The binder covers a patch of helices and adjoining loops, where exposed aromatic side chains lie near acidic ones. This surface belongs to a stress responsive alpha-beta barrel domain-containing protein from Sphingomonadaceae, and the binder is an 89-residue minibinder.

Target sequence, possibly a single domain of the protein: MTTTPLQAAHTAVACWKLNEDNTEAHAAELSGAIEAQIDIPGVVAVEHGPRIAAVDWEGPDKDFDYAMIVRFADLQSVRAYPSHPLHQQLIGTIFYVGDGEVRWYWLDC

Starting binder sequence: MSMSIEELLEMLEKAAKEALEESEEEGEEEKREAYYSLYYLTKYMRDKIKETGEVEKYRKALKRKLKRYLKGPFRKLASEALKILEEEE

Predicted structure:
Amino acid sequence: MTTTPLQAAHTAVACWKLNEDNTEAHAAELSGAIEAQIDIPGVVAVEHGPRIAAVDWEGPDKDFDYAMIVRFADLQSVRAYPSHPLHQQLIGTIFYVGDGEVRWYWLDC
Amino acid sequence: MSMSIEELLEMLEKAAKEALEESEEEGEEEKREAYYSLYYLTKYMRDKIKETGEVEKYRKALKRKLKRYLKGPFRKLASEALKILEEEE
């Protein structure tokens, strides 16, 4: 079964801030590194995008600029993810184009 | 002192990696953030210089990024690295 998100058993959400002086080349490099996560064994979906600026009312966390969502087929894939070279390359890219910590949220869904 | 940007990045990466490995014990979370970020940042820049040859681009970027490390566990190393980078301009 390769056709539905409901086959994914685990999800990672990561959020971070971007540098104020980022260029269009930096944005393209970041997008490419994020999308390359699909090539990691057990990654079944990757989505990403900027924070919605129009969400400006009290309540929602607004202390980030960009996020990605990575979905995994199984827990074994989750456990192998941090050491994969494509993941490590993405982390370096995020620290280069970004500012501050990356906040991670791991979900059973 | 005549140290190439690649030699400087290698020194920074090694220092951050060693600090990260030594800090696996509980209770050093803020220090671990500095170790983690410097390690992956410098590794990224080294890989990009090797891939693209854009040495001056990453010299300028490193100069800006090291300012974040002027407080915390890498304060002395970052200050020395910035001094080297400014003298080569």

All structures here are modeled, so every effect on binding is a prediction and not a measurement. Mutations are always in the binder, and each trial is built on and compared with the running best, initially the starting design.

## Trial 1

Problem: How does Y40R+L41F, in the binder's second helix, fare?

Solution: It ranks far worse, with no reliable binding pose. Originally, binder Y40 rests against target Q88 and I91, and binder L41 against target F95 and Y96. Arginine brings charge to a largely nonpolar patch, while phenylalanine may crowd the target's rings. Either could be responsible.

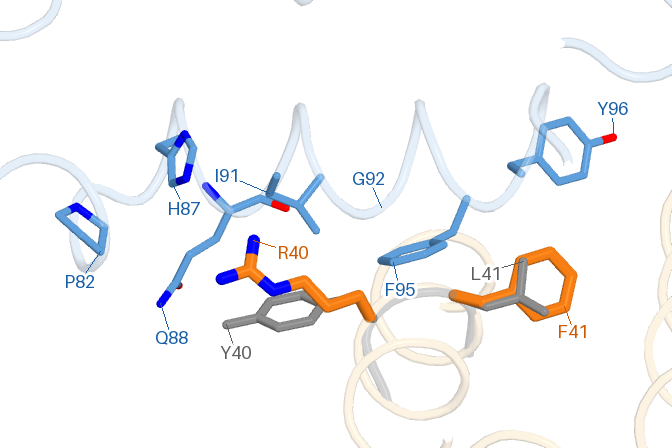
Y40R+L41F is overlaid on the earlier pose near target Q88, I91, F95 and Y96, with old side chains gray, new ones orange and target residues blue. Here and below, any dashes link polar atoms that lie close in one sampled model; the text follows the consensus of the predictions, so the two can differ.

## Trial 2

Problem: What does L41Y+K65W, spanning the second and third helices, do?

Solution: Predicted binding is greatly reduced, and the placement becomes uncertain. Binder K65 normally lies against target Y96 and hydrogen-bonds to the backbone of target F95, Y96 and G98. Tryptophan cannot reproduce that network, and tyrosine may be too bulky for position 41, but their effects are not separated.

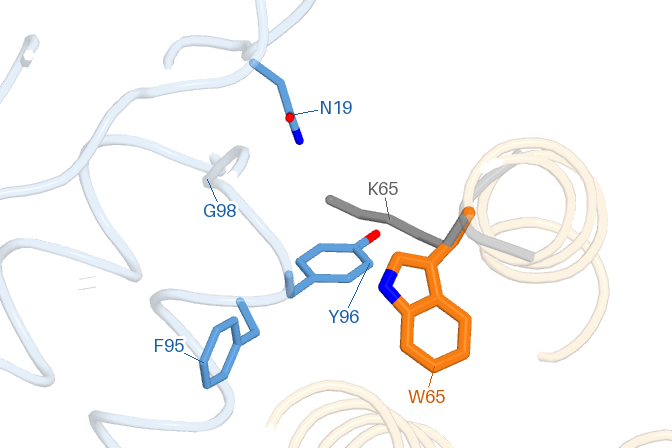
K65W is overlaid on the earlier pose beside target N19, F95, Y96 and G98.

## Trial 3

Problem: How does Y40D+R68Q compare with the starting design?

Solution: It ranks far worse and yields no trustworthy pose. Aspartate removes the ring covering target Q88 and I91. In the third helix, neutral glutamine cannot keep the salt bridge from binder R68 to target D99. Both losses plausibly matter.

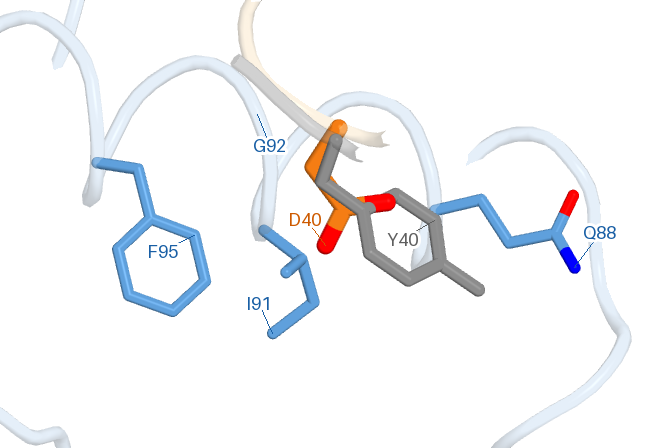
Y40D is overlaid on the earlier pose near target Q88, I91, G92 and F95.

## Trial 4

Problem: What follows from K57E, a charge reversal in the third helix?

Solution: Predicted binding is improved. The lysine only grazes target Y96, whereas the glutamate hydrogen-bonds to target H26. A carboxylate is a good partner for a histidine N-H, which probably explains the gain. K57E is carried into the running best.

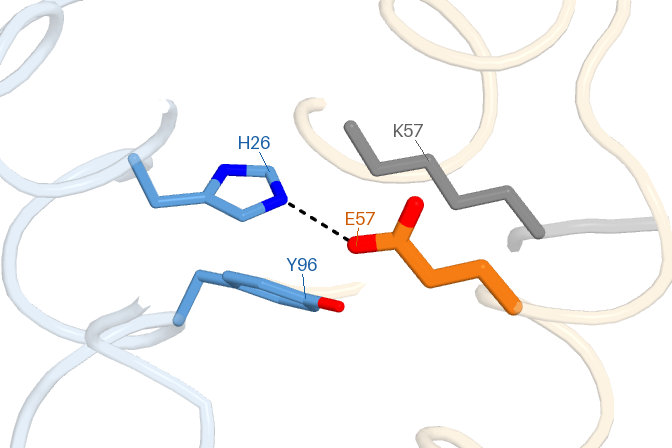
K57E is shown with target H26 and Y96.

## Trial 5

Problem: How does the third-helix pair E57Q+K65H rank?

Solution: Far worse. Binder Q57 keeps the hydrogen bond to target H26, and binder H65 still touches target Y96 and bonds to its backbone. However, the salt bridge that K65 makes to target D21 in the running best is gone, as is the one between binder R68 and target D99. Binder E33 also loses contact with target E101. The short, mostly neutral histidine seems a poor substitute for lysine, though E57Q may contribute.

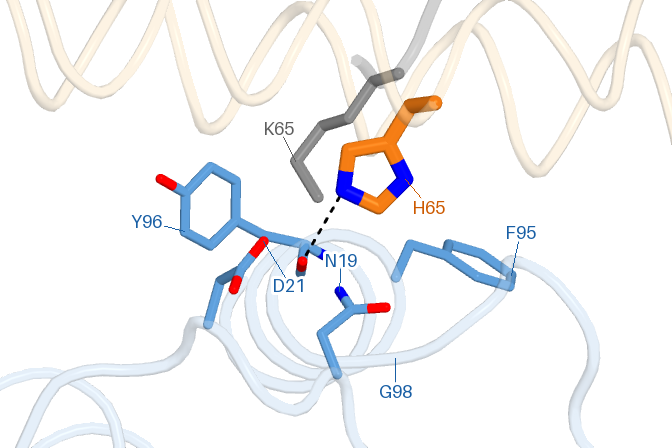
K65H is shown with target N19, D21, F95, Y96 and G98.

## Trial 6

Problem: What happens with Y44D in the second helix?

Solution: Predicted binding is sharply reduced, leaving no dependable pose. Binder Y44 lies against target H26, G92, T93 and Y96 and hydrogen-bonds to target H26 and E29. Aspartate probably leaves that surface uncovered while bringing negative charge toward E29.

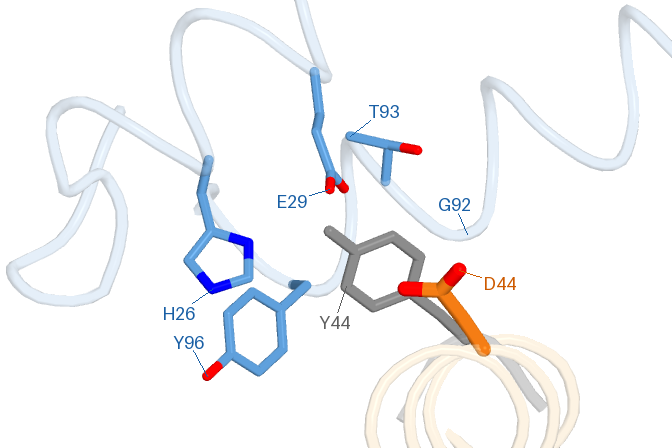
Y44D is overlaid on the earlier pose among target H26, E29, G92, T93 and Y96.

## Trial 7

Problem: Where does Y44F+E57R rank?

Solution: It ranks far worse, with its placement unresolved. Phenylalanine keeps the ring but lacks the hydroxyl that bonds to target H26 and E29. Arginine removes the acidic partner of H26. Since both change together, this trial cannot show that the hydroxyl alone is essential.

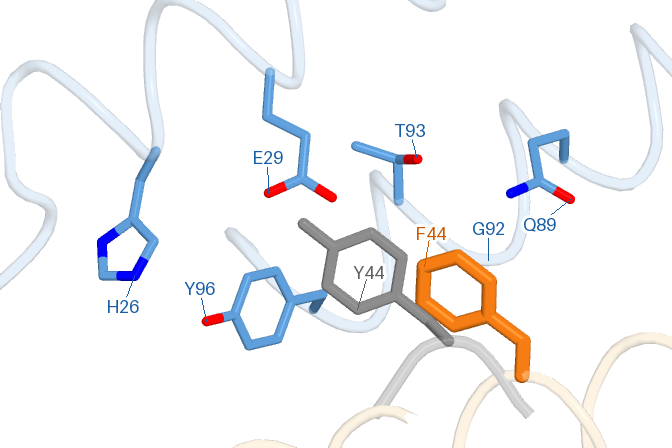
Y44F is shown with target H26, E29, Q89, G92, T93 and Y96.

## Trial 8

Problem: What is the effect of R64Y in the third helix?

Solution: The design ranks worse. Binder R64 forms salt bridges with target E20 and D21, while tyrosine finds no lasting contact. Binder R68 trades its salt bridge with target D99 for a backbone hydrogen bond, and binder E33 loses contact with target E101. This acidic loop appears to favor a positive partner.

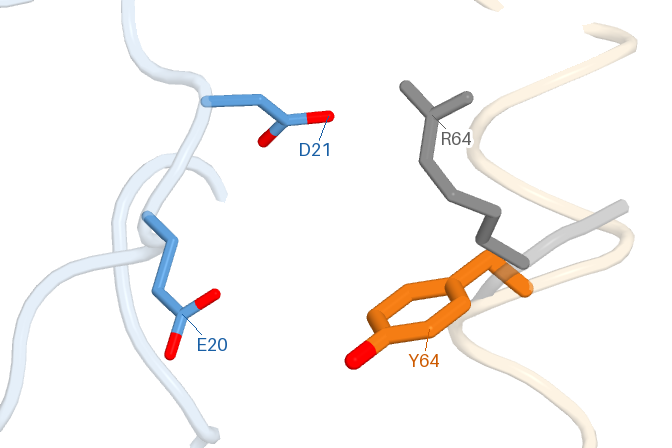
R64Y is shown beside target E20 and D21.

## Trial 9

Problem: How does E33R+R64K, with one mutation in each contacting helix, fare?

Solution: It ranks better. Binder E33 sits against the like-charged target E101, and its replacement makes no persistent contact. Binder K64 keeps the salt bridge to target D21, though not to E20. Binder R68 moves its salt bridge from target D99 to E101 and gains a hydrogen bond to the D99 backbone. Relief of repulsion is a plausible cause, but neither mutation is tested alone. Both join K57E in the running best.

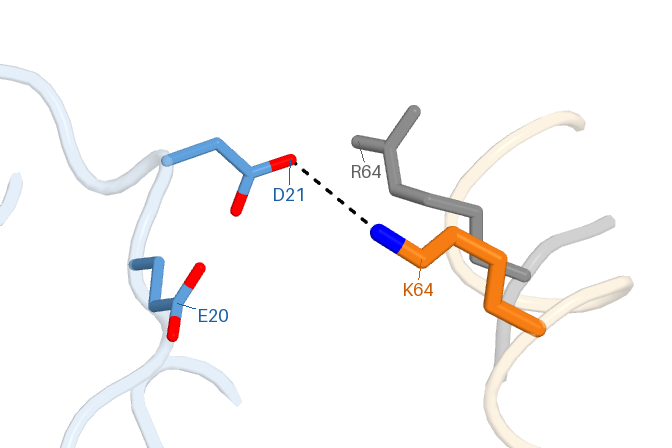
R64K is shown beside target E20 and D21.

## Trial 10

Problem: What does M45F do in the second helix?

Solution: Predicted binding is reduced. Both side chains touch target Y96, but with phenylalanine present, binder E57 loses the hydrogen bonds it now makes to target H26 and Y96. The rigid ring may disturb an arrangement that flexible methionine accommodates.

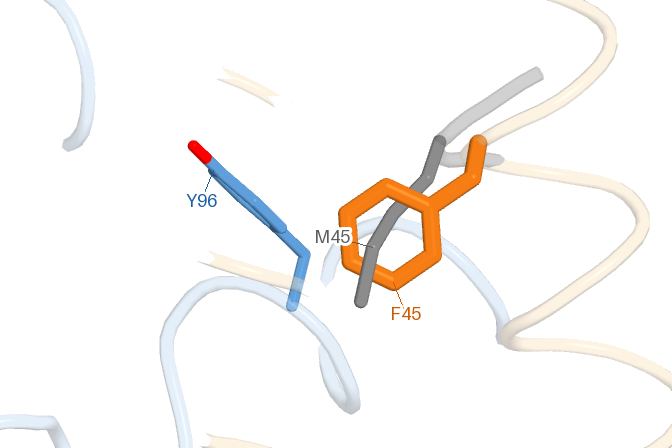
M45F is shown next to target Y96.

## Trial 11

Problem: How does Y58Q, in the third helix, compare?

Solution: It ranks worse. Like the tyrosine, glutamine lies against target Y96, and it even adds a hydrogen bond there. Yet binder E57 loses its bonds to target H26 and Y96. The large ring may support the local geometry in a way that an extra polar contact cannot replace.

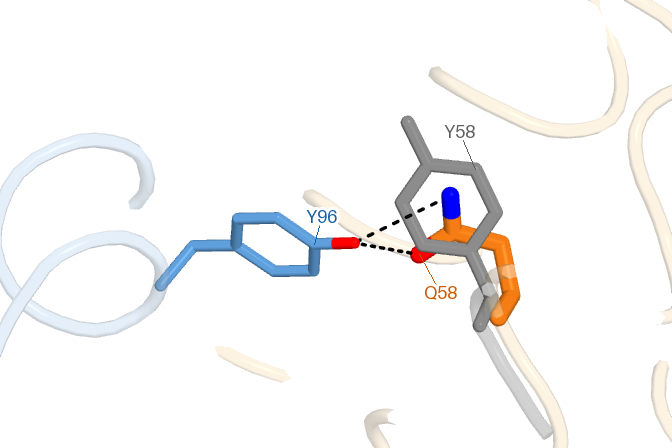
Y58Q is shown next to target Y96.

## Trial 12

Problem: What comes of Y36F in the second helix?

Solution: Predicted binding is essentially unchanged. Either ring rests on target I91 and F95, suggesting that this nonpolar contact has little use for the hydroxyl. The running best keeps Y36.

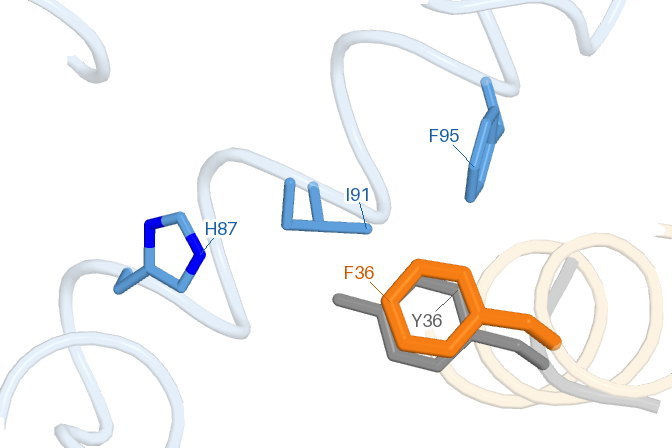
Y36F is shown with target H87, I91 and F95.

## Trial 13

Problem: How does Y58L+K65N, both in the third helix, fare?

Solution: The pair ranks far worse, and no convincing pose emerges. Leucine removes an aromatic neighbor of target Y96. Asparagine is uncharged and probably too short to reach the backbone of target F95, Y96 and G98 as lysine does. The share due to each is unknown.

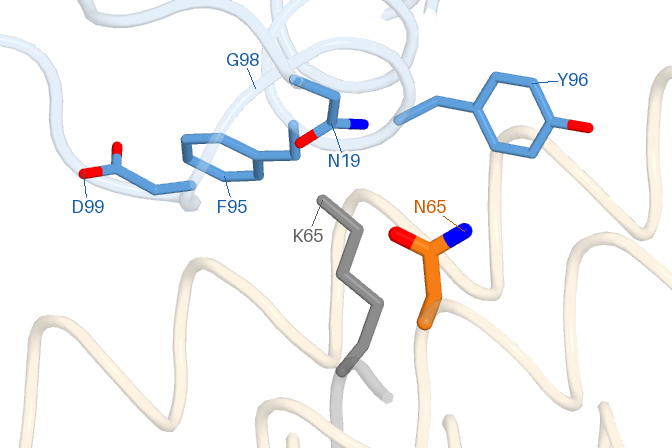
K65N is overlaid on the earlier pose near target N19, F95, Y96, G98 and D99.

## Trial 14

Problem: What does Y58H do?

Solution: Predicted binding is greatly reduced. Histidine retains contact with target Y96 and adds a hydrogen bond to it, so the contacts do not explain the drop. Together with Y58Q, this suggests that smaller polar side chains suit the position less well than tyrosine.

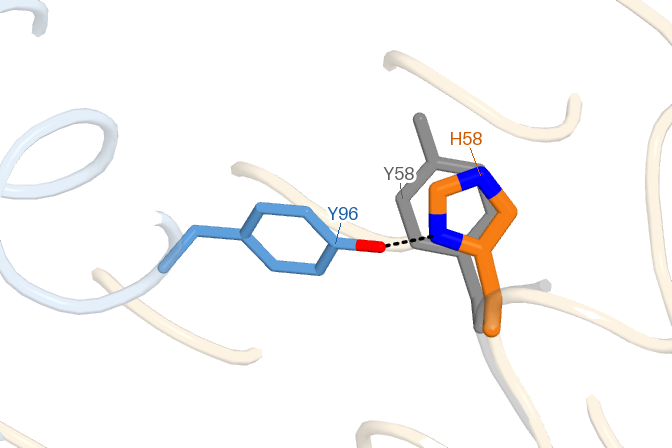
Y58H is shown next to target Y96.

## Trial 15

Problem: How does M1S+S37M, at the N-terminus and in the second helix, rank?

Solution: It ranks better. Binder position 1 has no regular contact with the target in either form. At position 37, serine touches only target F95, whereas methionine also reaches G100. Binder R68 loses its bond to the target D99 backbone and its salt bridge to E101. Added nonpolar coverage plausibly outweighs those losses, although S37M is not isolated. Both mutations enter the running best.

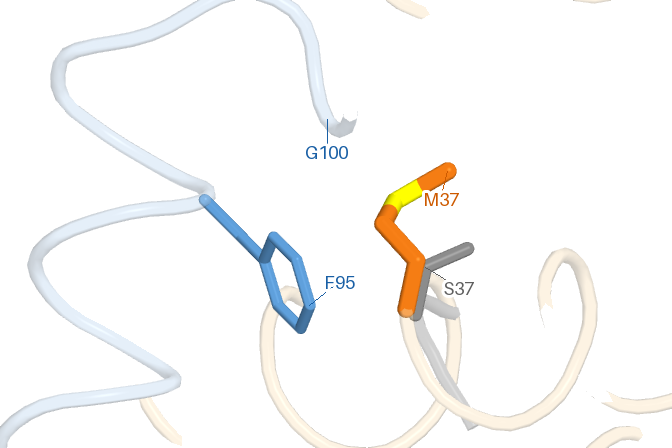
S37M is shown with target F95 and G100.

## Trial 16

Problem: What happens when M37S+E57K restores two starting residues?

Solution: The design ranks far worse. Binder S37 keeps contact with target F95 but no longer reaches G100. Binder K57 merely brushes target Y96, giving up the hydrogen bonds to target H26 and Y96. This agrees with trials 4 and 15 without dividing the loss between the two positions.

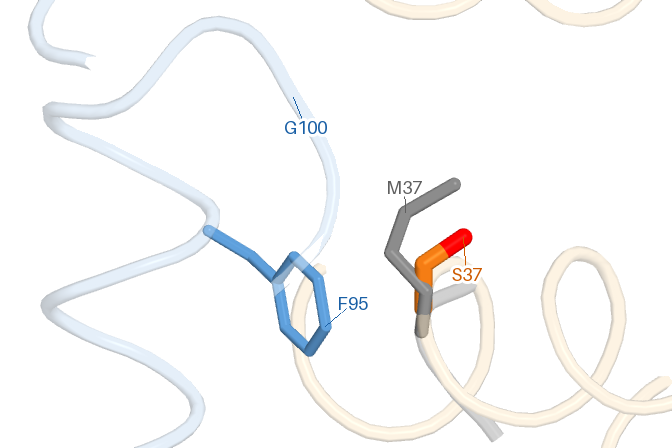
M37S is shown with target F95 and G100.

## Trial 17

Problem: How does Y44N+R68H compare with the running best?

Solution: Predicted binding is much reduced, with no reliable pose. Asparagine probably cannot span target E29, G92, T93 and Y96 as binder Y44 does. Histidine also shortens and largely neutralizes the side chain resting on target D99. The result fits the earlier losses involving position 44, but R68H may contribute.

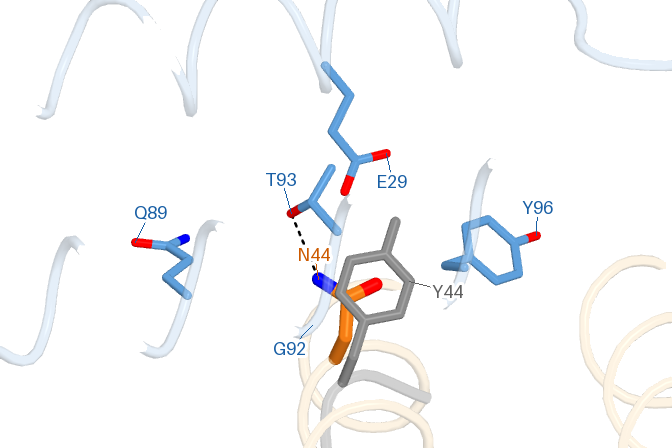
Y44N is overlaid on the earlier pose among target E29, Q89, G92, T93 and Y96.

## The final design

The overall best comes from trial 15 and carries M1S+E33R+S37M+K57E+R64K. It ranks far better than the starting design, and its interface is predicted with confidence.

Final binder sequence: SSMSIEELLEMLEKAAKEALEESEEEGEEEKRRAYYMLYYLTKYMRDKIKETGEVEEYRKALKKKLKRYLKGPFRKLASEALKILEEEE

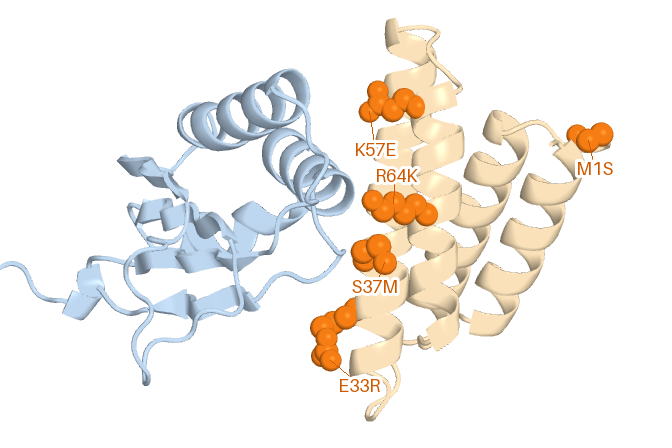
The final complex shows the target in pale blue and the binder in pale orange, with side chains that differ from the start as orange spheres.

## What this target wants from a binder

The predictions favor close nonpolar coverage of target I91, F95 and Y96. Binder Y36, M37, Y40 and L41 gather around F95, while L41, Y44, M45, Y58 and A61 surround Y96. Position 36 accepts tyrosine or phenylalanine, and methionine appears to suit position 37. Tyrosine is favored at 44 and 58, and methionine over phenylalanine at 45. Evidence for keeping Y40 and L41 comes only from paired mutations.

Around this core, the models favor matched polar partners. Binder Y44 hydrogen-bonds to target E29, which also forms a salt bridge with binder K48, an untested position. Glutamate at binder 57 bonds to target H26 and Y96. Lysine or arginine at binder 64 pairs with target D21, binder K65 reaches the backbone of target F95, Y96 and G98, and binder R68 rests on target D99. Every variant replacing K65 or R68 ranks far worse, though each carries a second mutation.

The predictions argue against small polar replacements for the tyrosines at binder 40, 44 and 58, larger rings at 41 and 45, and loss of positive charge at 64 and 65. More tentatively, they disfavor an acid at binder 33, next to target E101. An added hydrogen bond is no guarantee of better predicted binding, especially when it comes at the cost of a large ring or a neighbor's contacts.